The target was a 2-haloalkanoic acid dehalogenase from Halobacteria: MYPHPMTVNAVVFDLDETLAVTTRDRGTLIAEATAVAGGDPIEYATYQDTHHETVTSETRAPIFAAVIDDETVDPGAVADTYRQAVNDALVPVEGATDLLAHLTNGAGYRVGVLTDGPVRAQRSKLDKLGWEEYLDASVVTGALETRKPDPIAFEAILDDLGVGPSEAVYVGDKPEVDVAGAKDAGMAAVQVLYPGGPELHPRADAAIDRDKLRTDLLDVLEEL

The starting design was a 63-residue minibinder: MADFFFDPDGMTLAELNAVFAAIYFFILDEVDDPEERDRLLARFVARMDEIQRRYRERQARRQ

Here is the predicted structure of the unmutated complex.
């Protein structure tokens, strides 16, 4: 039996650590934003645990409200400061902007983003990067009642793109959330790897180095 | 760049923290050298923590 090639009509990306990164440590940014609002330091791990438990949200304010005990600290102010600090530190992965433009304009793919997080947090990143014009659709799971790896999250972006899962490739860095999630939804999965990042998931259809994202993804898409 | 420190007497805690946020973003936006920016941010955060602590102590004594 020979491989059964797929026809790829859509490419869906994760945002954080796949298309964009921050130039400053997130724990440092949280500590700064909390201190500016008059609060004691927050453990980054505690913030992350609460973030993972928060599904439907507009901003990070509920996350900060859950982890900050001090009634004099406004969790909305912390969320606003942290959002702005993250966006200030946010830069595209090398070649990511050119890749998005090529995929949608030059190569004729439908291009989407599926990203976990609060609505305003993730939408403001796309706005900062100027990427809305390259995307046929984007889904931020803060607008849903679920998140990755739930198939419903992947179905939402596929529906918005007007494609079935067997004609779409998901590109992300996280083994379970992105790779296994996309495979369980019936998509092909390309894992993005970088130093200090997660291990390769055995179900990934391909893997590429993040510092070669633009060139190597195009080659992979032709081979699928 | 000049220090933006001021006397917090007579301010509410919310007003004080809003000024701190404005200074924080000014440093982020205007200091181009990453090493100098990080050093200034560290000094600013340390100073801000001291000012906030003294402010809370004064408010507690007034109660």
């Amino acid at each position: 039996m020979y491989p059964h090639p797929m026809t790829v009509n859509a490419v869906v990306f994760d945002l954080d650590e796949t298309l964009a990164v921050t130039t400053r440590d997130r724990g440092t940014l949280i500590a700064e934003a909390t201190a500016v609002a008059g609060g004691d330091p927050i453990e980054y791990a505690t913030y992350q645990d609460t973030h993972h438990e928060t599904v439907t949200s507009e901003t990070r304010a509920p996350i900060f409200a859950a982890v900050i005990d001090d009634e004099t600290v406004d969790p909305g102010a912390v969320a606003d400061t942290y959002r702005q600090a993250v966006n200030d530190a946010l830069v595209p992965v090398e070649g990511a902007t050119d890749l998005l433009a090529h995929l949608t304009n030059g190569a004729g793919y439908r291009v989407g983003v599926l990203t976990d997080g609060p609505v305003r947090a993730q939408r403001s990143k796309l706005d900062k990067l100027g990427w809305e014009e390259y995307l046929d659709a984007s889904v931020v799971t803060g607008a849903l009642e679920t998140r990755k790896p739930d198939p419903i999250a992947f179905e939402a972006i596929l529906d918005d793109l007007g494609v079935g899962p067997s004609e779409a490739v998901y590109v992300g860095d996280k083994p379970e959330v992105d790779v296994a999630g996309a495979k369980d939804a019936g998509m092909a999965a390309v894992q993005v790897l970088y130093p200090g990042g997660p291990e390769l998931h055995p179900r990934a259809d391909a893997a590429i180095d993040r510092d070669k994202l633009r060139t190597d993804l195009l080659d992979v898409l032709e081979e699928l | 760049m000049a220090d933006f420190f001021f006397d917090p007497d007579g301010m509410t805690l919310a007003e004080l923290n809003a000024v701190f946020a404005a200074i924080y973003f000014f440093i982020l936006d205007e200091v181009d050298d990453p090493e100098e920016r990080d050093r200034l941010l560290a000094r600013f955060v340390a100073r801000m923590d001291e000012i906030q602590r003294r402010y809370r102590e004064r408010q507690a004594r007034r109660q």

The site lay mainly on two target helices, one bearing Glu32 and the nonpolar stretch Ala35 to Ala37, the other Thr81, Gln84, Ala85 and Asp88. Target Arg24 and Gly38 sat in flanking loops. The binder's first helix reached across both target helices, while its second ran from target Arg24 to Gly38. All structures and binding effects described here were model predictions, and experiments might show otherwise.

Step 1 introduced p.Asp38Ala + p.Arg56Leu into the binder's second helix, where Asp38 had formed a salt bridge with target Arg24 and Arg56 a hydrogen bond to the backbone of target Gly38. Following these changes, the binder was predicted to bind less tightly than the starting design, which remained the running best. The variant could not be placed reliably on the target. Neither nonpolar replacement could make the original polar interaction, so either loss may have contributed.

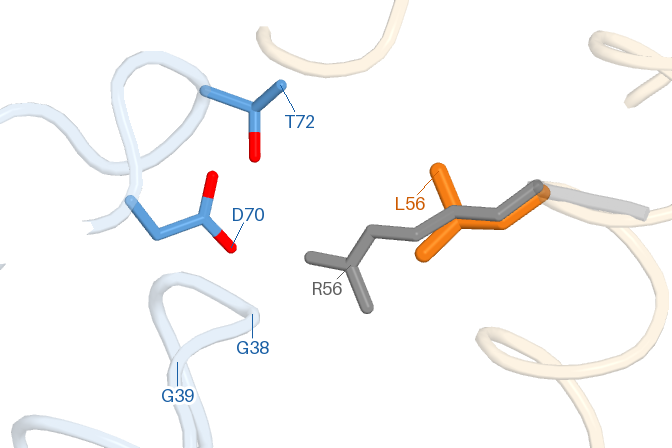
The p.Arg56Leu change overlaid on the starting pose, with the old side chain gray, the new one orange, and target Gly38, Gly39, Asp70 and Thr72 blue. Only one of the repeated predictions is pictured each time, with dashes for its possible hydrogen bonds; only those that persist from model to model count as bonds in the text.

Step 2 made p.Arg53Ala at a second-helix position without persistent target contact. After this change, the computed affinity was about the same, and the running best was retained. Alanine did not engage the target either, suggesting that this side chain mattered little to binding.

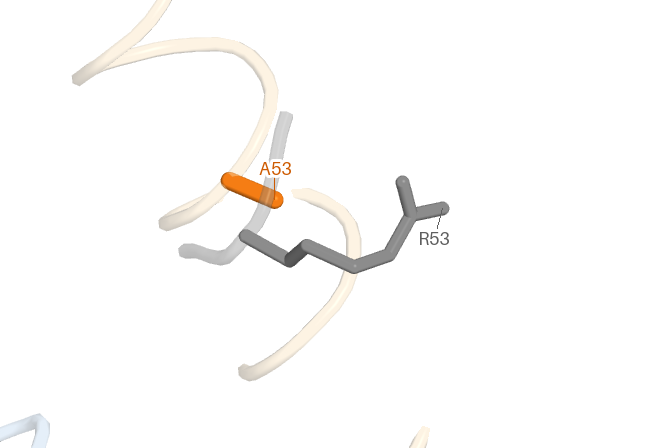
The p.Arg53Ala change, with no target residue near enough to draw.

Step 3 tested p.Phe25Arg in the first helix, where the phenyl ring had rested against target Thr81 and Gln84. In its presence, modelled binding appeared greatly diminished, and the change was dropped. No dependable binding geometry emerged. A charged group was probably costly on a surface that a nonpolar side chain had covered.

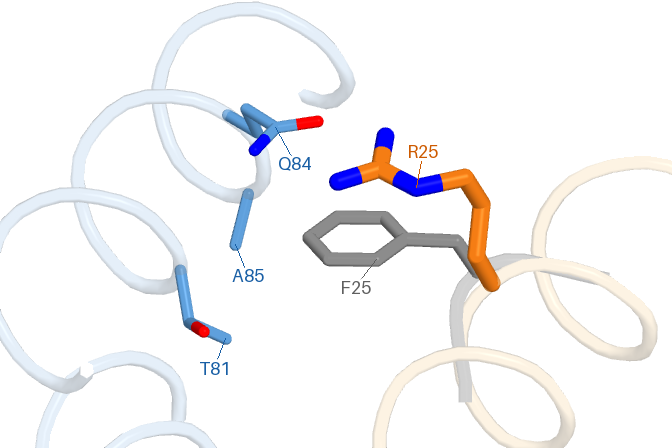
The p.Phe25Arg change overlaid on the starting pose, beside target Thr81, Gln84 and Ala85.

Step 4 combined p.Phe25Leu + p.Met48Arg, replacing the same ring and a second-helix methionine that had lain against target Ala35 and Val36. In comparison to the running best, this binder showed a large loss of predicted affinity and was discarded. Its position on the target was uncertain. Arginine plausibly suited the nonpolar patch poorly, although this step alone could not separate the changes.

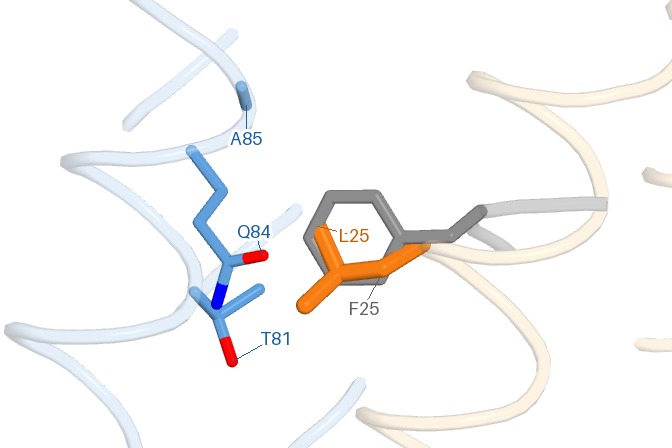
The p.Phe25Leu change beside target Thr81, Gln84 and Ala85.

Step 5 made p.Asn17Glu + p.Arg56His. Binder Asn17, in the first helix, had touched target Ala37 and hydrogen-bonded to its backbone, while binder Arg56 had bonded to the backbone of target Gly38. Between variant and running best, the predicted advantage went to the running best. No reliable complex was obtained. Glutamate cannot donate a hydrogen bond as asparagine can, and histidine lacks arginine's reach, so either backbone contact may have suffered.

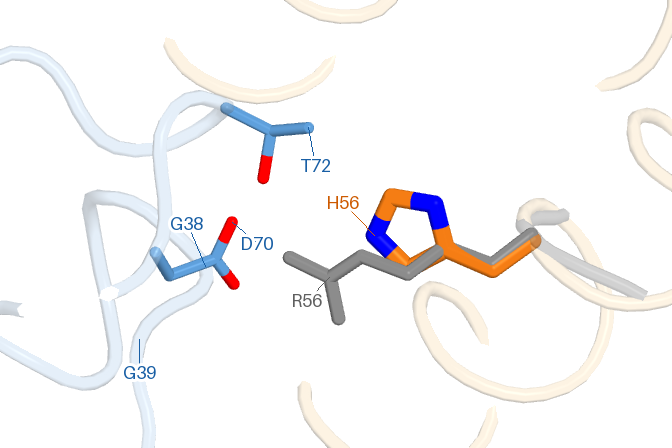
The p.Arg56His change overlaid on the starting pose, near target Gly38, Gly39, Asp70 and Thr72.

Step 6 introduced p.Tyr24Val + p.Leu41Tyr. Binder Tyr24, in the first helix, had hydrogen-bonded to target Glu32 and nestled among Glu32, Val36, Thr81 and Ala85; binder Leu41, in the second, had only grazed target Arg24 and Glu32. The variant was predicted to bind far worse and was set aside. Its contacts were unresolved. Valine probably could not span both target helices as tyrosine had, though added bulk at binder position 41 may also have interfered.

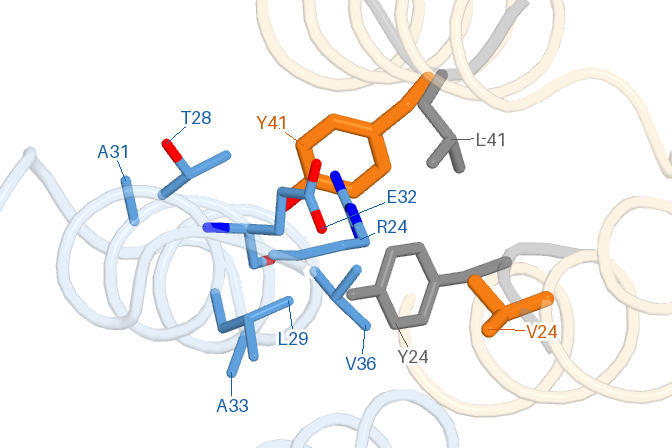
The p.Tyr24Val + p.Leu41Tyr changes overlaid on the starting pose, with target residues including Arg24, Leu29, Glu32 and Val36.

Step 7 tested p.Asn17Leu + p.Tyr24Arg, replacing the binder's hydrogen-bond partners for target Ala37 and Glu32. Following these changes, the binder was expected to bind much less tightly, and the running best stood. The variant had no well-defined placement. Arginine could in principle pair with target Glu32, but any such attraction apparently failed to offset the loss of the ring, the asparagine amide or both.

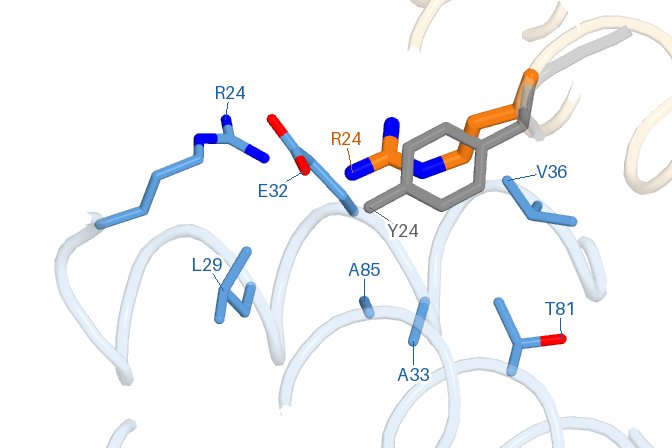
The p.Tyr24Arg change overlaid on the starting pose, with target residues including Glu32, Val36, Thr81 and Ala85.

Step 8 made p.Phe25Trp, enlarging the ring that had contacted target Thr81 and Gln84. After this change, the predicted affinity was lower, and tryptophan was not kept. The bound arrangement was uncertain. Because aromatic character was preserved, the size or shape of the indole seemed the likelier difficulty.

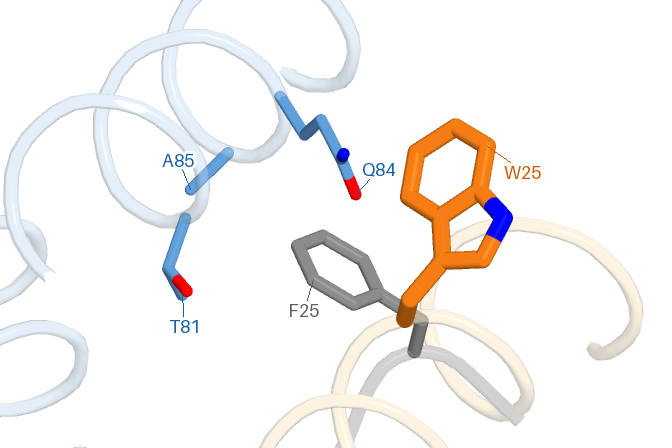
The p.Phe25Trp change beside target Thr81, Gln84 and Ala85.

Step 9 combined p.Ala21Ile + p.Gln52Arg. Binder Ala21, in the first helix, had scarcely reached target Val36, and binder Gln52, in the second, had hydrogen-bonded to the backbone of target Ala35. In the presence of both changes, modelled binding appeared enhanced, and the variant became the running best. Ile21 settled against target Val36 and Ala37, while Arg52 bonded to the backbones of target Ala35 and Val36 and lay against Gly38. Fuller nonpolar packing and a longer hydrogen-bond donor at the end of the target helix were both plausible contributors.

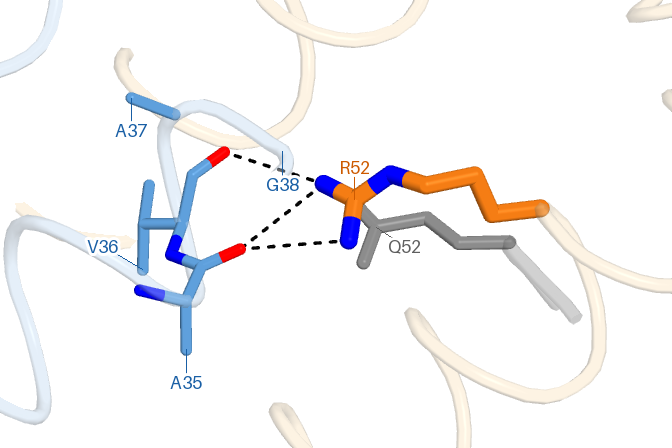
The p.Gln52Arg change beside target Ala35, Val36, Ala37 and Gly38.

Step 10 introduced p.Tyr24His + p.Arg37Trp. Binder Tyr24 had hydrogen-bonded to target Glu32 and contacted Glu32, Val36 and Thr81; binder Arg37, in the second helix, had sat near the likewise positive target Arg24. In comparison to the running best, this binder showed a large loss of computed affinity and was discarded. It could not be positioned with confidence. Histidine may have been too short and polar to replace tyrosine, or tryptophan too bulky, outweighing any relief of repulsion.

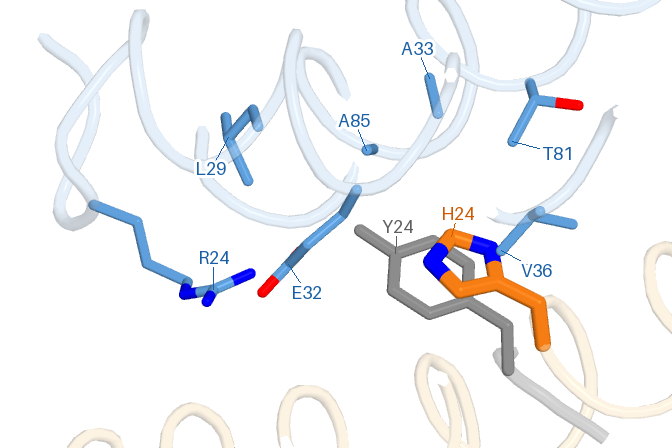
The p.Tyr24His change, with target residues including Glu32, Val36, Thr81 and Ala85.

Step 11 tested p.Phe25Leu alone, at a ring that by then touched target Thr81, Gln84 and Ala85. Against the running best, the predicted advantage went to the variant, which was carried forward. Leu25 itself contacted only target Gln84, but binder Ile21 now reached target Thr81 and binder Leu28 met target Ala85. The smaller nonpolar side chain may have let its neighbours fit more closely. This also pointed to p.Met48Arg as the likely liability in step 4, although the background differed.

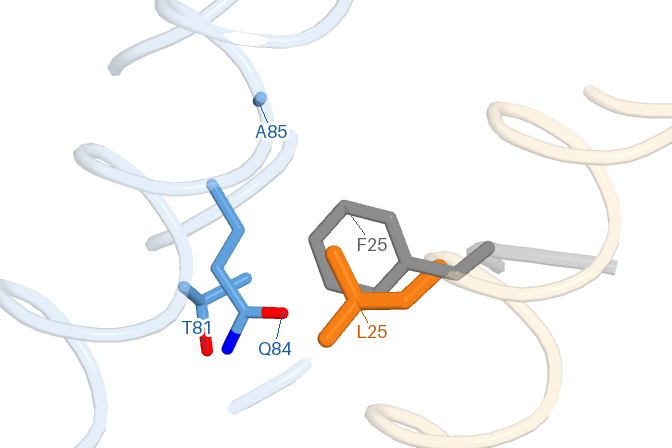
The p.Phe25Leu change with target Thr81, Gln84 and Ala85.

Step 12 made p.Tyr24Val + p.Leu28Asn in the first helix, replacing the tyrosine that had bridged the target helices and the leucine against target Ala85. The variant was predicted to bind far worse and was not retained. No trustworthy contacts could be assigned, but both changes probably removed packing surface. Every replacement of binder Tyr24 had accompanied a large predicted loss, though always alongside another change.

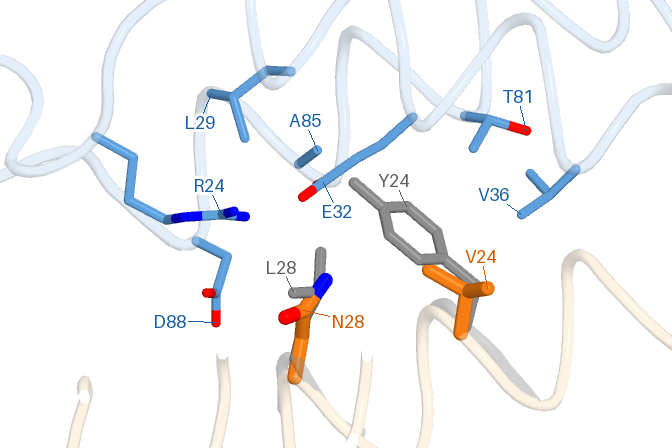
The p.Tyr24Val + p.Leu28Asn changes overlaid on the earlier pose, with target residues including Glu32, Val36, Ala85 and Asp88.

Step 13 combined p.Phe26Ser + p.Arg37Lys. Binder Phe26, in the first helix, had made no lasting target contact, whereas binder Arg37 had pressed against target Arg24 despite their like charges. Following these changes, the binder was predicted to bind more tightly and became the running best. Ser26 remained out of contact, while Lys37 still touched target Arg24 and formed a salt bridge with target Asp88. Binder Leu28 and Pro34 gained contacts with target Asp88 and Thr23, respectively, and binder Asp38 regained its salt bridge to target Arg24, although binder Ile21 lost target Thr81. Better charge pairing was a likely explanation, but a contribution from the serine could not be excluded.

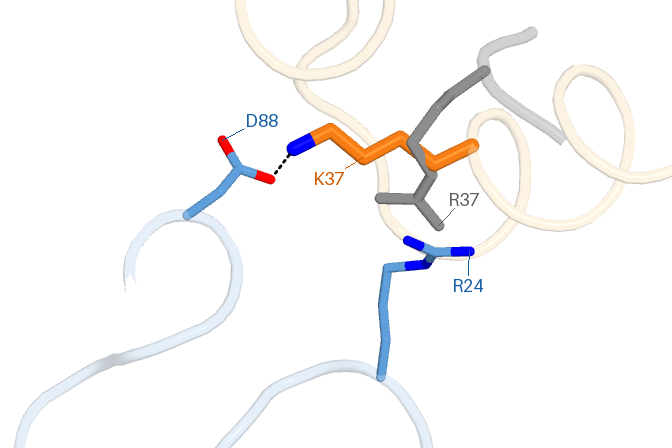
The p.Arg37Lys change beside target Arg24 and Asp88.

Step 14 introduced p.Leu28Tyr + p.Lys37Thr. The leucine had lain against target Ala85 and Asp88, and the lysine had touched target Arg24 and paired with Asp88. After these changes, the predicted affinity was much lower, and neither was kept. Tyr28 preserved the packing and hydrogen-bonded to target Arg24, and binder Ile21 again met target Thr81. However, Thr37 had no stable target contact, and binder Asp29 lay near target Asp88. Trading a salt bridge for repulsion between carboxylates may have outweighed the gains, though the larger ring could also have been responsible.

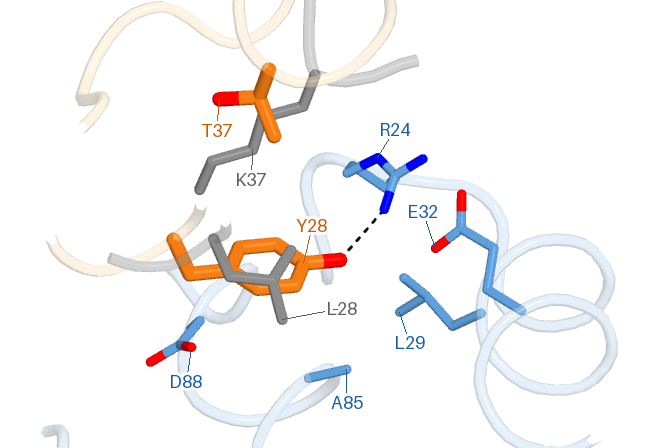
The p.Leu28Tyr + p.Lys37Thr changes beside target Arg24, Leu29, Glu32, Ala85 and Asp88.

Step 15 tested p.Ile21Ala + p.Met48Gln. The isoleucine had covered target Val36 and Ala37, and the methionine target Ala35 and Val36. In the presence of these changes, computed binding appeared sharply diminished, and the running best stood. Ala21 only brushed target Val36 and Thr81, Gln48 retained Val36 alone, and binder Asn17 no longer packed against target Ala37. Together, the changes probably left this nonpolar patch poorly covered.

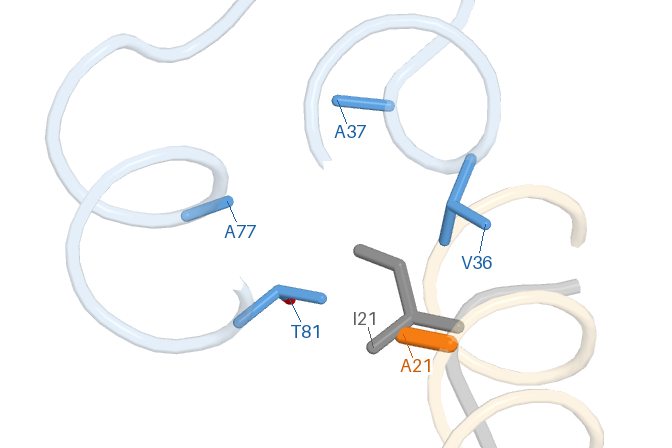
The p.Ile21Ala change beside target Val36, Ala37, Ala77 and Thr81.

Step 16 made p.Val45Ile + p.Arg61Ala in the second helix, where the valine had lightly touched target Ala35 and the arginine had no regular target partner. In comparison to the running best, this binder showed essentially no change in predicted affinity and was not adopted. Ile45 reached target Glu32, while Ala61 made no sustained contact. The added packing apparently offered little net benefit.

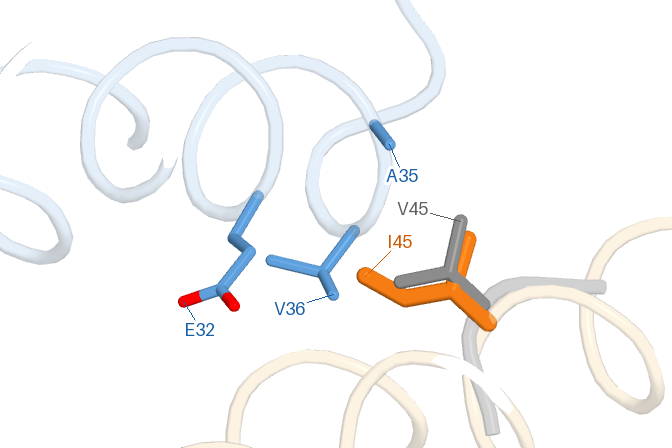
The p.Val45Ile change beside target Glu32, Ala35 and Val36.

Step 17 introduced p.Ala46Glu at a second-helix position that had not engaged the target. The predicted comparison with the running best was roughly a tie, and alanine was retained. Glu46 also stayed clear of the target, which probably explained why its charge was tolerated.

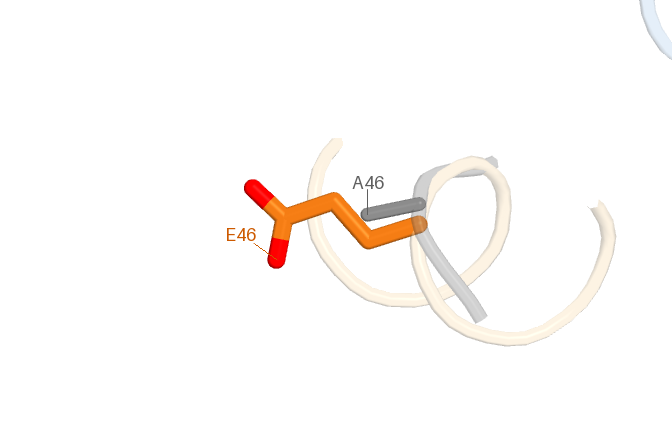
The p.Ala46Glu change, with no target residue near enough to draw.

The best design overall came from step 13 and carried p.Ala21Ile + p.Phe25Leu + p.Phe26Ser + p.Arg37Lys + p.Gln52Arg. It was predicted to bind far better than the starting design, with a confidently modelled interface.

Its sequence was: MADFFFDPDGMTLAELNAVFIAIYLSILDEVDDPEEKDRLLARFVARMDEIRRRYRERQARRQ

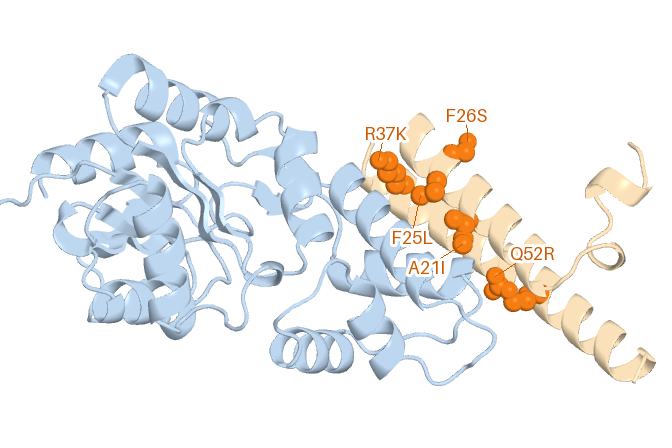
The whole final complex, with the target pale blue, the binder pale orange and side chains that differ from the start as orange spheres.

Taken together, the predictions favored a largely nonpolar centre bordered by polar contacts. At the centre were a tyrosine at binder position 24, spanning both target helices and hydrogen-bonding to Glu32, and isoleucine at 21 and methionine at 48, covering target Ala35 to Ala37. Leucines at binder positions 25 and 28 suited the surface formed by target Gln84, Ala85 and Asp88. At one edge, binder Asn17 and Arg52 supplied hydrogen bonds to the target backbone. At the other, binder Lys37 and Asp38 complemented the charges of target Asp88 and Arg24.

The predictions disfavored arginine or tryptophan at binder position 25, where single changes gave the clearest evidence. Paired changes argued, less directly, against replacing binder Tyr24, making positions 21, 28 or 48 smaller or more polar, and removing the edge salt bridges or backbone hydrogen bonds. Changes at binder positions 46, 53 and 61, away from the interface, brought no evident gain in predicted binding.